# A minibinder against a DUF424 protein

## The target and its site

The target was a protein containing DUF424, a domain of unknown function, from a mine drainage metagenome. The sequence used may represent only one domain of it.

Target sequence: MAPDPVEPDLGYVMRVHRVRAEFLVAACDAELLGRDLPVGTAGRTVKVTPEFYGERRVTRDELLWALQRATIANLLGARTLRLAQEGGFVDPTDAGDLGGVPHAEIFAMLG

The starting design was an 83-residue minibinder.

Starting sequence: MRFIFIFKDEDGNFFSQVYRAKEENGKIVELKPLHGIKDEEIILKLKKIKRKEGESLEDYLQRIAEAFAEEFGLEVVKVRILQ

This is the structural model for those sequences.
């Protein structure tokens, strides 16, 4: 029998944006903070900022707990996407990337 | 109010734009990007779009999202109001 891969416990940052009925989880691999990533063919970039994705390192359990409550999620990075996929929050066929960095947007509500 | 536009690019990747806005007399008087592309020219263009007589907020925001999408070559996927 083969053991499962070990994932780092604190390789993520996360910020919860709560406004009334919305629970937006923005999370990414911690090492991505500060990068500029391309957006499609628009010739523009989006900066990965702690103001949106968070500054405090969180555990995998903390991130999974937040995703269970999320109405919207914005997930960025290979480690973050793998965790979300293993937790059943992201269908692998719906994951994409920003400049080769895995990325997903999740709308937890039906509709 | 706050709202999120979710777009899809030509490669099928999703991208979100989050704004904080104030509406007065059927138009957006303040529009600040909280996440996404930060471009003053698109902000000015979007603020010129006025809400039509009898138009729901959802339909109004859809038209704003379509204008953004046209400027940057994106497809509108979803528009949500984050009160």
């Amino acid at each position: 029998m083969a053991p499962d891969p070990v994932e780092p416990d604190l390789g993520y940052v996360m910020r919860v944006h709560r406004v009334r009925a919305e629970f937006l989880v923005a999370a990414c691999d911690a090492e991505l903070l500060g990068r500029d990533l391309p957006v499609g063919t628009a010739g523009r970039t989006v900066k990965v900022t702690p103001e949106f994705y968070g500054e405090r390192r969180v555990t995998r359990d903390e991130l999974l707990w937040a995703l269970q409550r999320a109405t919207i999620a914005n997930l960025l990075g290979a480690r973050t996407l793998r965790l979300a996929q293993e937790g059943g929050f992201v269908d692998p066929t719906d994951a994409g990337d920003l400049g080769g960095v895995p990325h997903a947007e999740i709308f937890a509500m039906l509709g | 109010m706050r709202f999120i536009f979710i777009f899809k690019d030509e490669d099928g990747n999703f991208f979100s734009q989050v704004y904080r806005a104030k509406e007065e007399n059927g138009k957006i008087v303040e529009l600040k990007p909280l996440h996404g592309i930060k471009d003053e020219e698109i902000i000015l263009k979007l603020k010129k779009i006025k809400r039509k007589e009898g138009e729901s907020l959802e339909d109004y925001l859809q038209r704003i999202a379509e204008a953004f999408a046209e400027e940057f070559g994106l497809e509108v996927v979803k528009v949500r109001i984050l009160q």

The site on the target was mostly strand and loop. It included the nonpolar V19, V39, V46, I72, L98 and F107, the helical F52 and Y53, and the charged E22, R44, D97 and E105. All structures and outcomes here reflect how a computational model saw the interface, and none was measured in the lab.

Each mutant carried one mutation in the binder and was compared with the reference, meaning the best design up to that point.

## Contacts of the binder's first strand

R2->K changed an arginine that only grazed the target's H17 and V19. The mutation was predicted to be neutral and was not kept. Lysine still brushed target H17, and such a marginal contact probably contributed little either way.

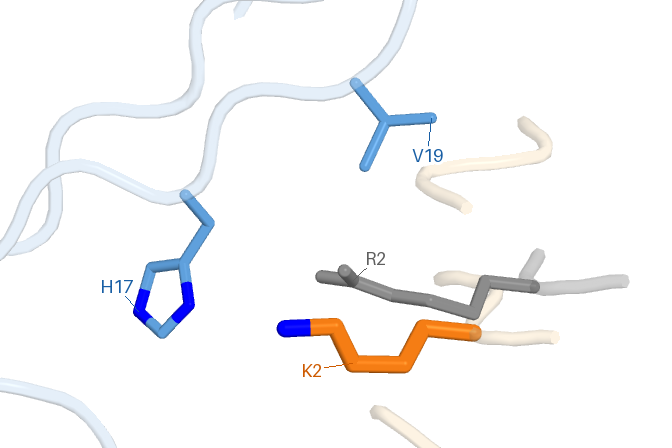
R2->K beside target H17 and V19, with the old side chain in gray, the new one in orange and target residues in blue. These views use one predicted model apiece and draw its polar contacts as dashes; the discussion ignores those that don't recur across predictions.

D9->L replaced an aspartate lying against the target's G40. This mutant was predicted to bind far more tightly and became the reference. Leucine rested on target V39, and a nonpolar side chain likely suited that surface better than a carboxylate, which is costly to remove from water. The gain came despite the loss of a salt bridge between binder D39 and target R44.

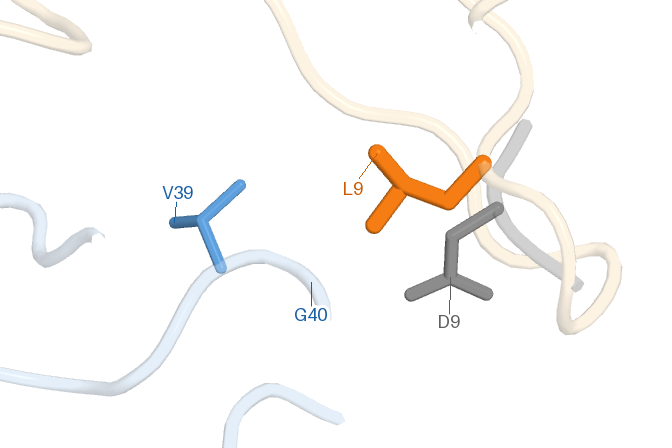
D9->L with target V39 and G40.

## Strands 2 and 3 and the adjoining loop

F15->L removed a strand 2 ring that contacted the target's V39 and V46. The modelled interaction got much weaker. Leucine reached V39 but not V46, suggesting that it was too small for this hydrophobic patch. Binder I4 also lost target I72, and binder R2 came near the like-charged R15 of the target.

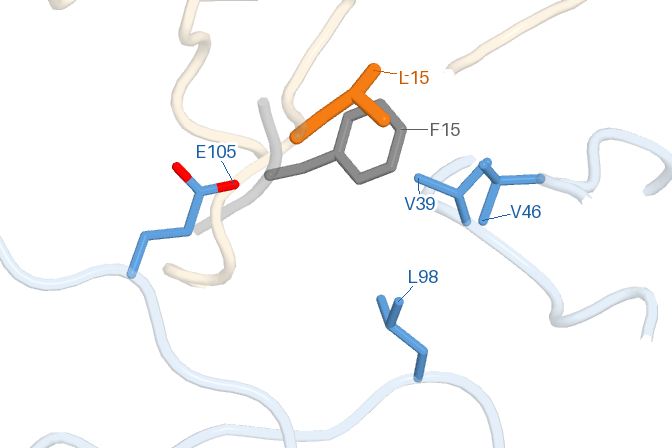
F15->L with target V39, V46, L98 and E105.

In strand 3, H35->N altered a histidine that leaned on the target's F52 and Y53. The mutant was predicted to bind far worse. Asparagine kept only F52, probably because a small amide could not cover the aromatic pair as a ring did. Binder L34 gained contacts with target T49 and E51, while binder N13 lost its hydrogen bond to the backbone of target D97.

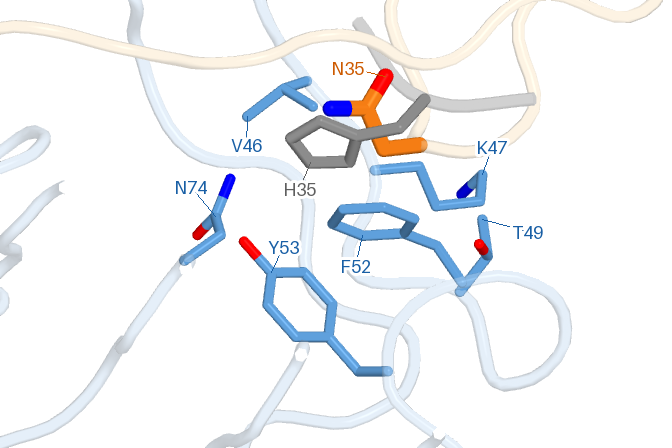
H35->N with target residues including F52 and Y53.

I37->Y enlarged a loop residue that sat against the target's R44. It was predicted to be deleterious. Tyrosine retained R44, reached target V39 and V46, and hydrogen-bonded to the V39 backbone. Elsewhere, binder D39 regained its salt bridge and binder S16 lost a hydrogen bond to target N74. These contacts did not clearly explain the decline.

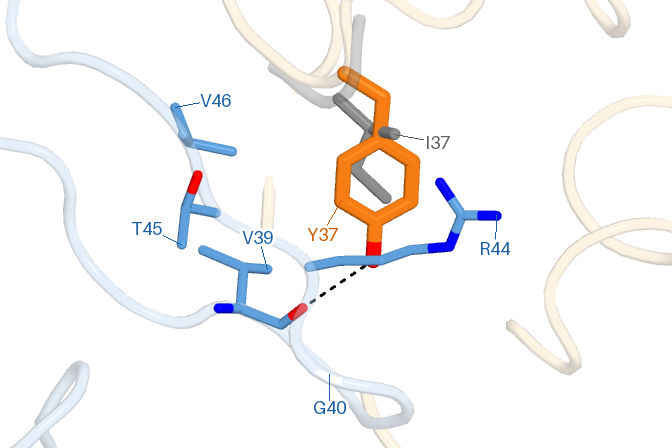
I37->Y with target V39, G40, R44, T45 and V46.

S16->N changed a strand 2 serine that hydrogen-bonded to the target's N74 and E105 and also made a backbone hydrogen bond with E105. Predicted binding became much weaker. Asparagine bonded to both partners, but the backbone bond disappeared, as did the contacts of binder I4 with target I72 and binder L82 with target E22. The larger side chain may have held the two backbones apart.

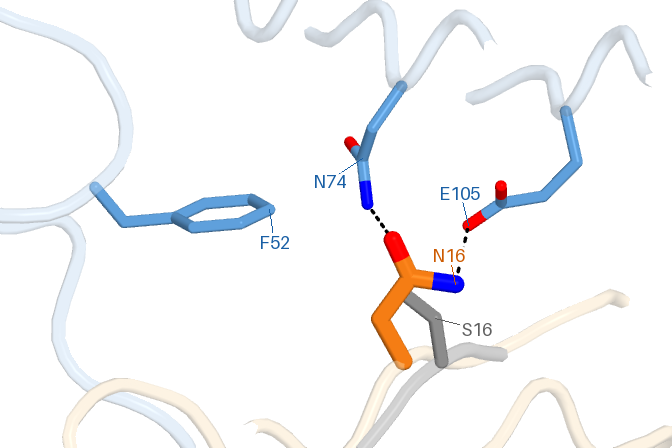
S16->N with target F52, N74 and E105.

## The target's aromatic residues and the surface facing strand 2

I6->V shortened a strand 1 side chain touching the target's F107. The mutant was predicted to bind better and became the reference, now carrying D9->L/I6->V. Valine kept F107, while binder R2 and L82 gained target V19 and binder L9 gained target G40. Binder F14 lost target E105 and F107, and binder S16 lost its bond to N74. The smaller residue perhaps let the binder settle into a better fit.

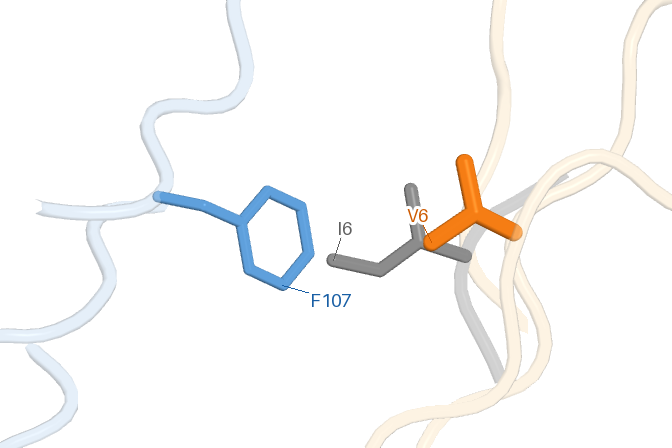
I6->V with target F107.

H35->N was tested on this new reference, where the histidine still met the target's F52 and Y53. It was predicted to be strongly deleterious. Asparagine again lost Y53, and the binder shifted on the target, giving up the bond from its N13 to target D97. The ring may have helped position the whole binder.

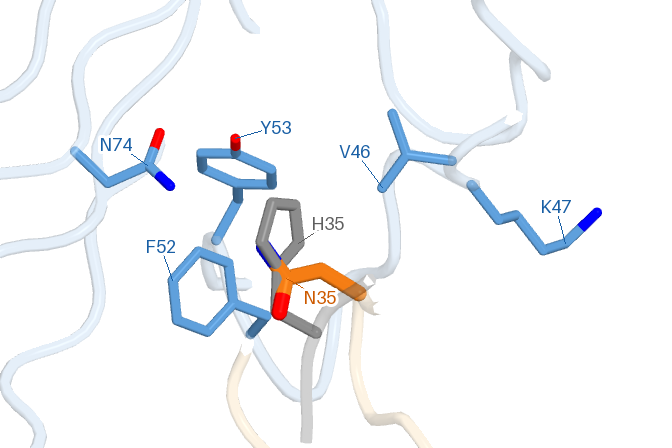
H35->N with target V46, K47, F52, Y53 and N74.

N13->E replaced a strand 2 asparagine that touched the target's D97 and hydrogen-bonded to its backbone. The modelled interaction weakened sharply. No reliable binding arrangement emerged, so the new contacts were unknown. Glutamate cannot donate a hydrogen bond as the amide can, and its charge may have been repelled by D97.

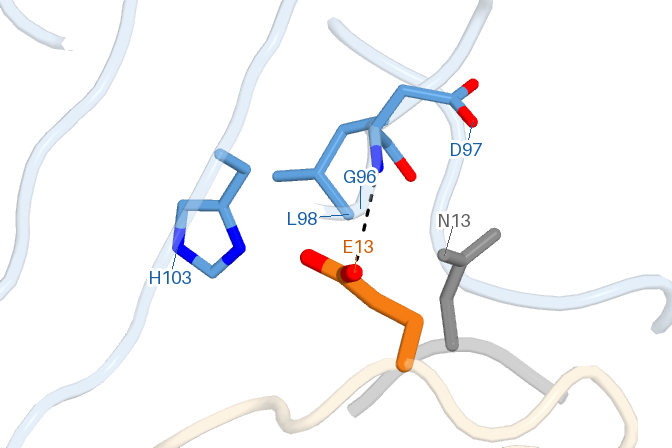
N13->E with target G96, D97, L98 and H103.

F15->Y added a hydroxyl to a ring that now contacted the target's V39, V46 and L98. This mutant was predicted to bind much more weakly. Tyrosine kept the same partners, so lost packing was not an evident cause. The patch may have had no room or hydrogen-bonding partner for the hydroxyl.

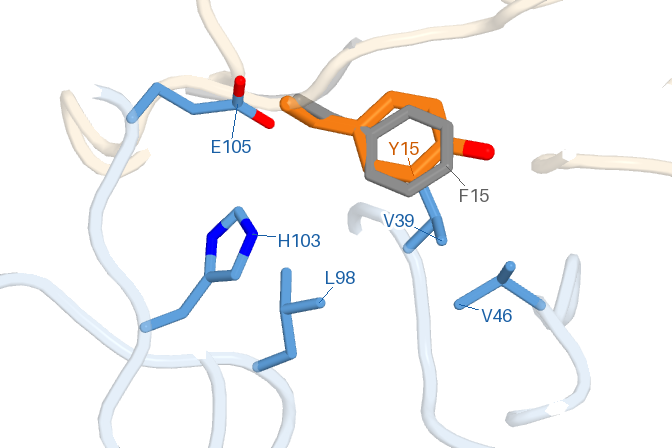
F15->Y with target V39, V46, L98, H103 and E105.

F14->R exchanged a strand 2 phenylalanine that by now only skimmed the target's H103. The mutation was predicted to be beneficial, and the reference became D9->L/I6->V/F14->R. Arginine made only faint contact with target H103 and E105, and binder N13 gained target G96. A positive charge near E105, or less exposed nonpolar surface, might have helped, although no salt bridge appeared.

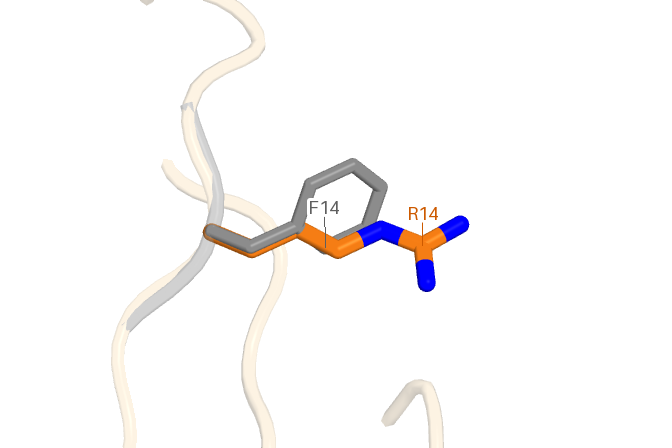
F14->R, with no target residue close enough to be drawn.

H35->N was then made alongside these three mutations, again replacing the ring against the target's F52 and Y53. The mutant was predicted to bind far worse. This time the model could not place the binder with confidence. The changes elsewhere evidently did not make up for losing the histidine.

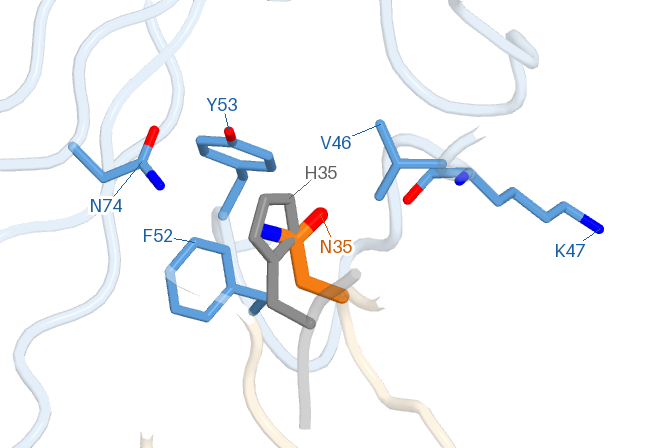
H35->N with target residues including F52, Y53 and N74.

F15->L was also made on this reference, in which the ring spanned the target's V39, V46 and L98. The modelled interaction got weaker. Leucine held V39 and V46 but missed L98, and binder N13 lost target G96. As before, leucine seemed unable to cover the whole patch.

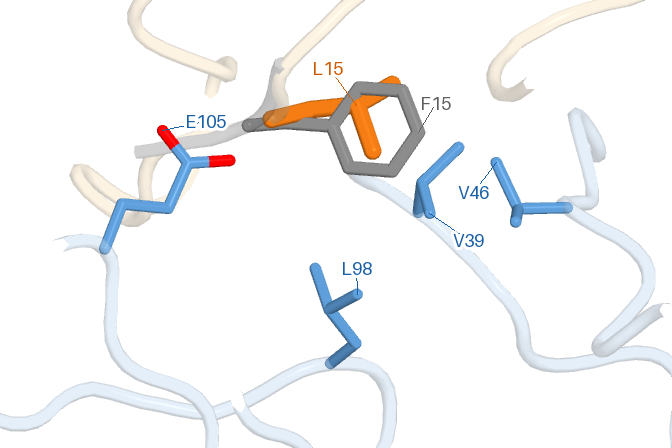
F15->L with target V39, V46, L98 and E105.

## Helix 2 and the contacts of strands 1 and 4

Y60->W changed a helix 2 residue that had no consistent contact with the target. Predicted binding was about the same, and the reference stayed. Tryptophan made no lasting contact either, as might be expected away from the interface.

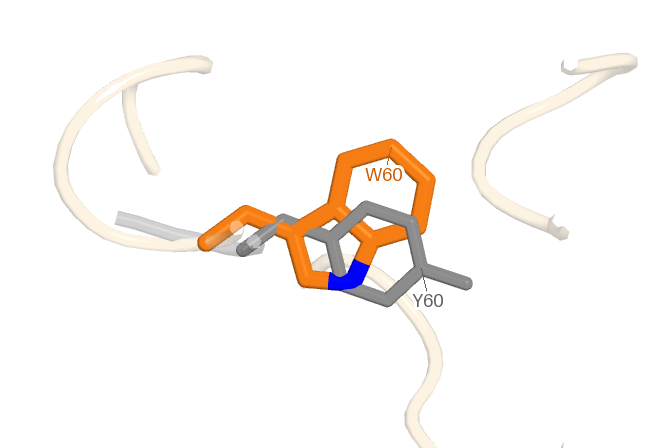
Y60->W, with no target residue near enough to be shown.

R2->M removed the charge from a side chain now resting on the target's V19. It was predicted to be neutral and was not carried forward. Methionine contacted target H17 instead, with small gains and losses elsewhere. Together with the lysine mutant, this suggested that position 2 needed neither arginine nor a positive charge.

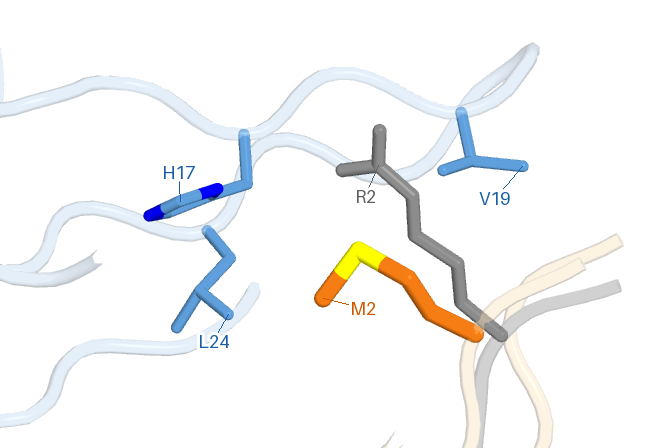
R2->M with target H17, V19 and L24.

F72->H swapped a helix 2 ring that lay against the target's R44 and made a backbone hydrogen bond with it. The modelled interaction was essentially unchanged, so phenylalanine was retained. Histidine preserved both interactions, probably because either flat ring could lie along the arginine and the hydrogen bond came from the backbone.

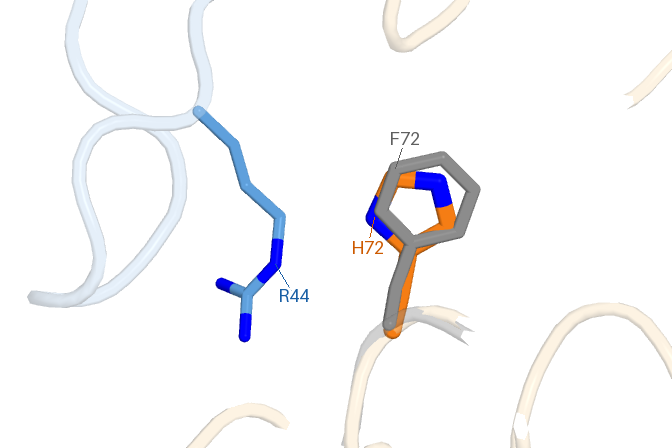
F72->H with target R44.

L9->F enlarged the leucine that covered the target's V39 and G40. The mutant was predicted to bind more weakly. Phenylalanine touched the same residues and binder I37 gained V39, but binder F72 lost its backbone bond to target R44. The position seemed to favor a nonpolar side chain of moderate size, with a ring perhaps crowding the target's loop.

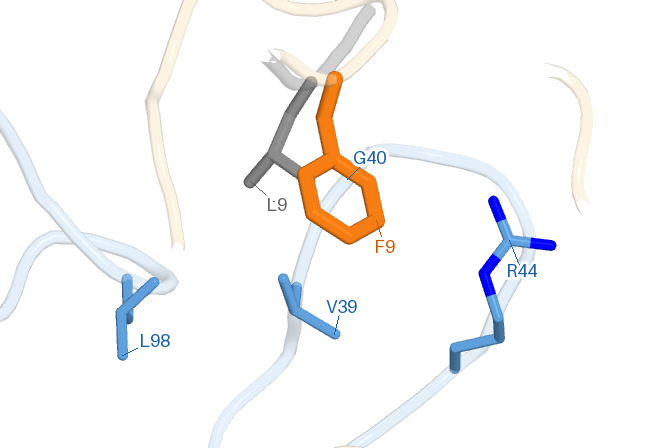
L9->F with target V39, G40, R44 and L98.

R80->I replaced a strand 4 arginine that formed a salt bridge with the target's E22 and lay across target I72 and F107. It was predicted to be strongly deleterious. Isoleucine kept the nonpolar contacts but lost the salt bridge. Binder I4 and K78 also lost F107, and binder L82 lost I72. The charge pair probably helped hold this group of contacts together.

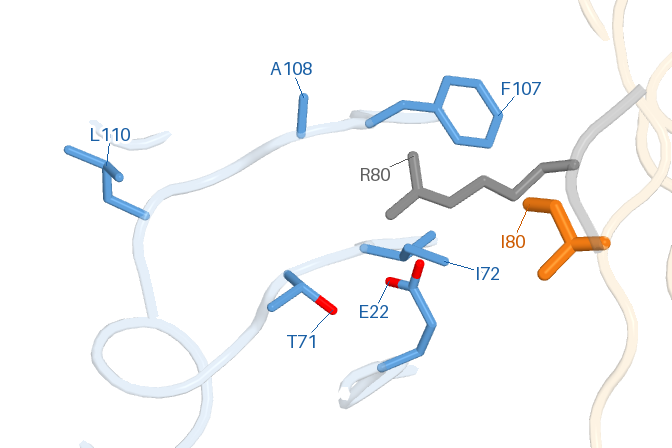
R80->I with target residues including E22, I72 and F107.

## The final design

The best design was D9->L/I6->V/F14->R. It was predicted to bind far better than the starting design, with a confidently modelled interface, and D9->L gave the largest step.

Final sequence: MRFIFVFKLEDGNRFSQVYRAKEENGKIVELKPLHGIKDEEIILKLKKIKRKEGESLEDYLQRIAEAFAEEFGLEVVKVRILQ

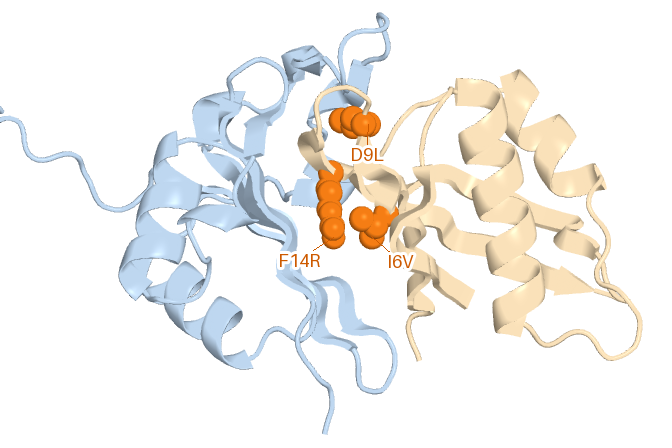
The final complex, with the target in pale blue, the binder in pale orange and the side chains that differ from the start as orange spheres.

## What the target wants from a binder

The predictions favored nonpolar side chains of well-matched size. In the binder, that meant phenylalanine at 15 across target V39, V46 and L98, leucine at 9 on target V39 and G40, valine at 6 on target F107, and isoleucine at 37 beside target R44. They also favored histidine at 35 against target F52 and Y53.

Among the polar positions, they favored asparagine at 13 for the backbone of target D97, a small serine at 16 for target E105, and arginine at 80 opposite target E22. Arginine was preferred to phenylalanine at the peripheral position 14. Binder positions 2, 60 and 72 tolerated the substitutions tried. Binder E10 hydrogen-bonded to target T41 and A42 and paired with R44 in the final model, but its importance was not tested.

The predictions argued against acidic residues at 9 or 13, larger rings at 9 or 37, leucine or tyrosine at 15, asparagine at 16 or 35, and isoleucine in place of the charge at 80. Extra contacts alone did not ensure tighter predicted binding.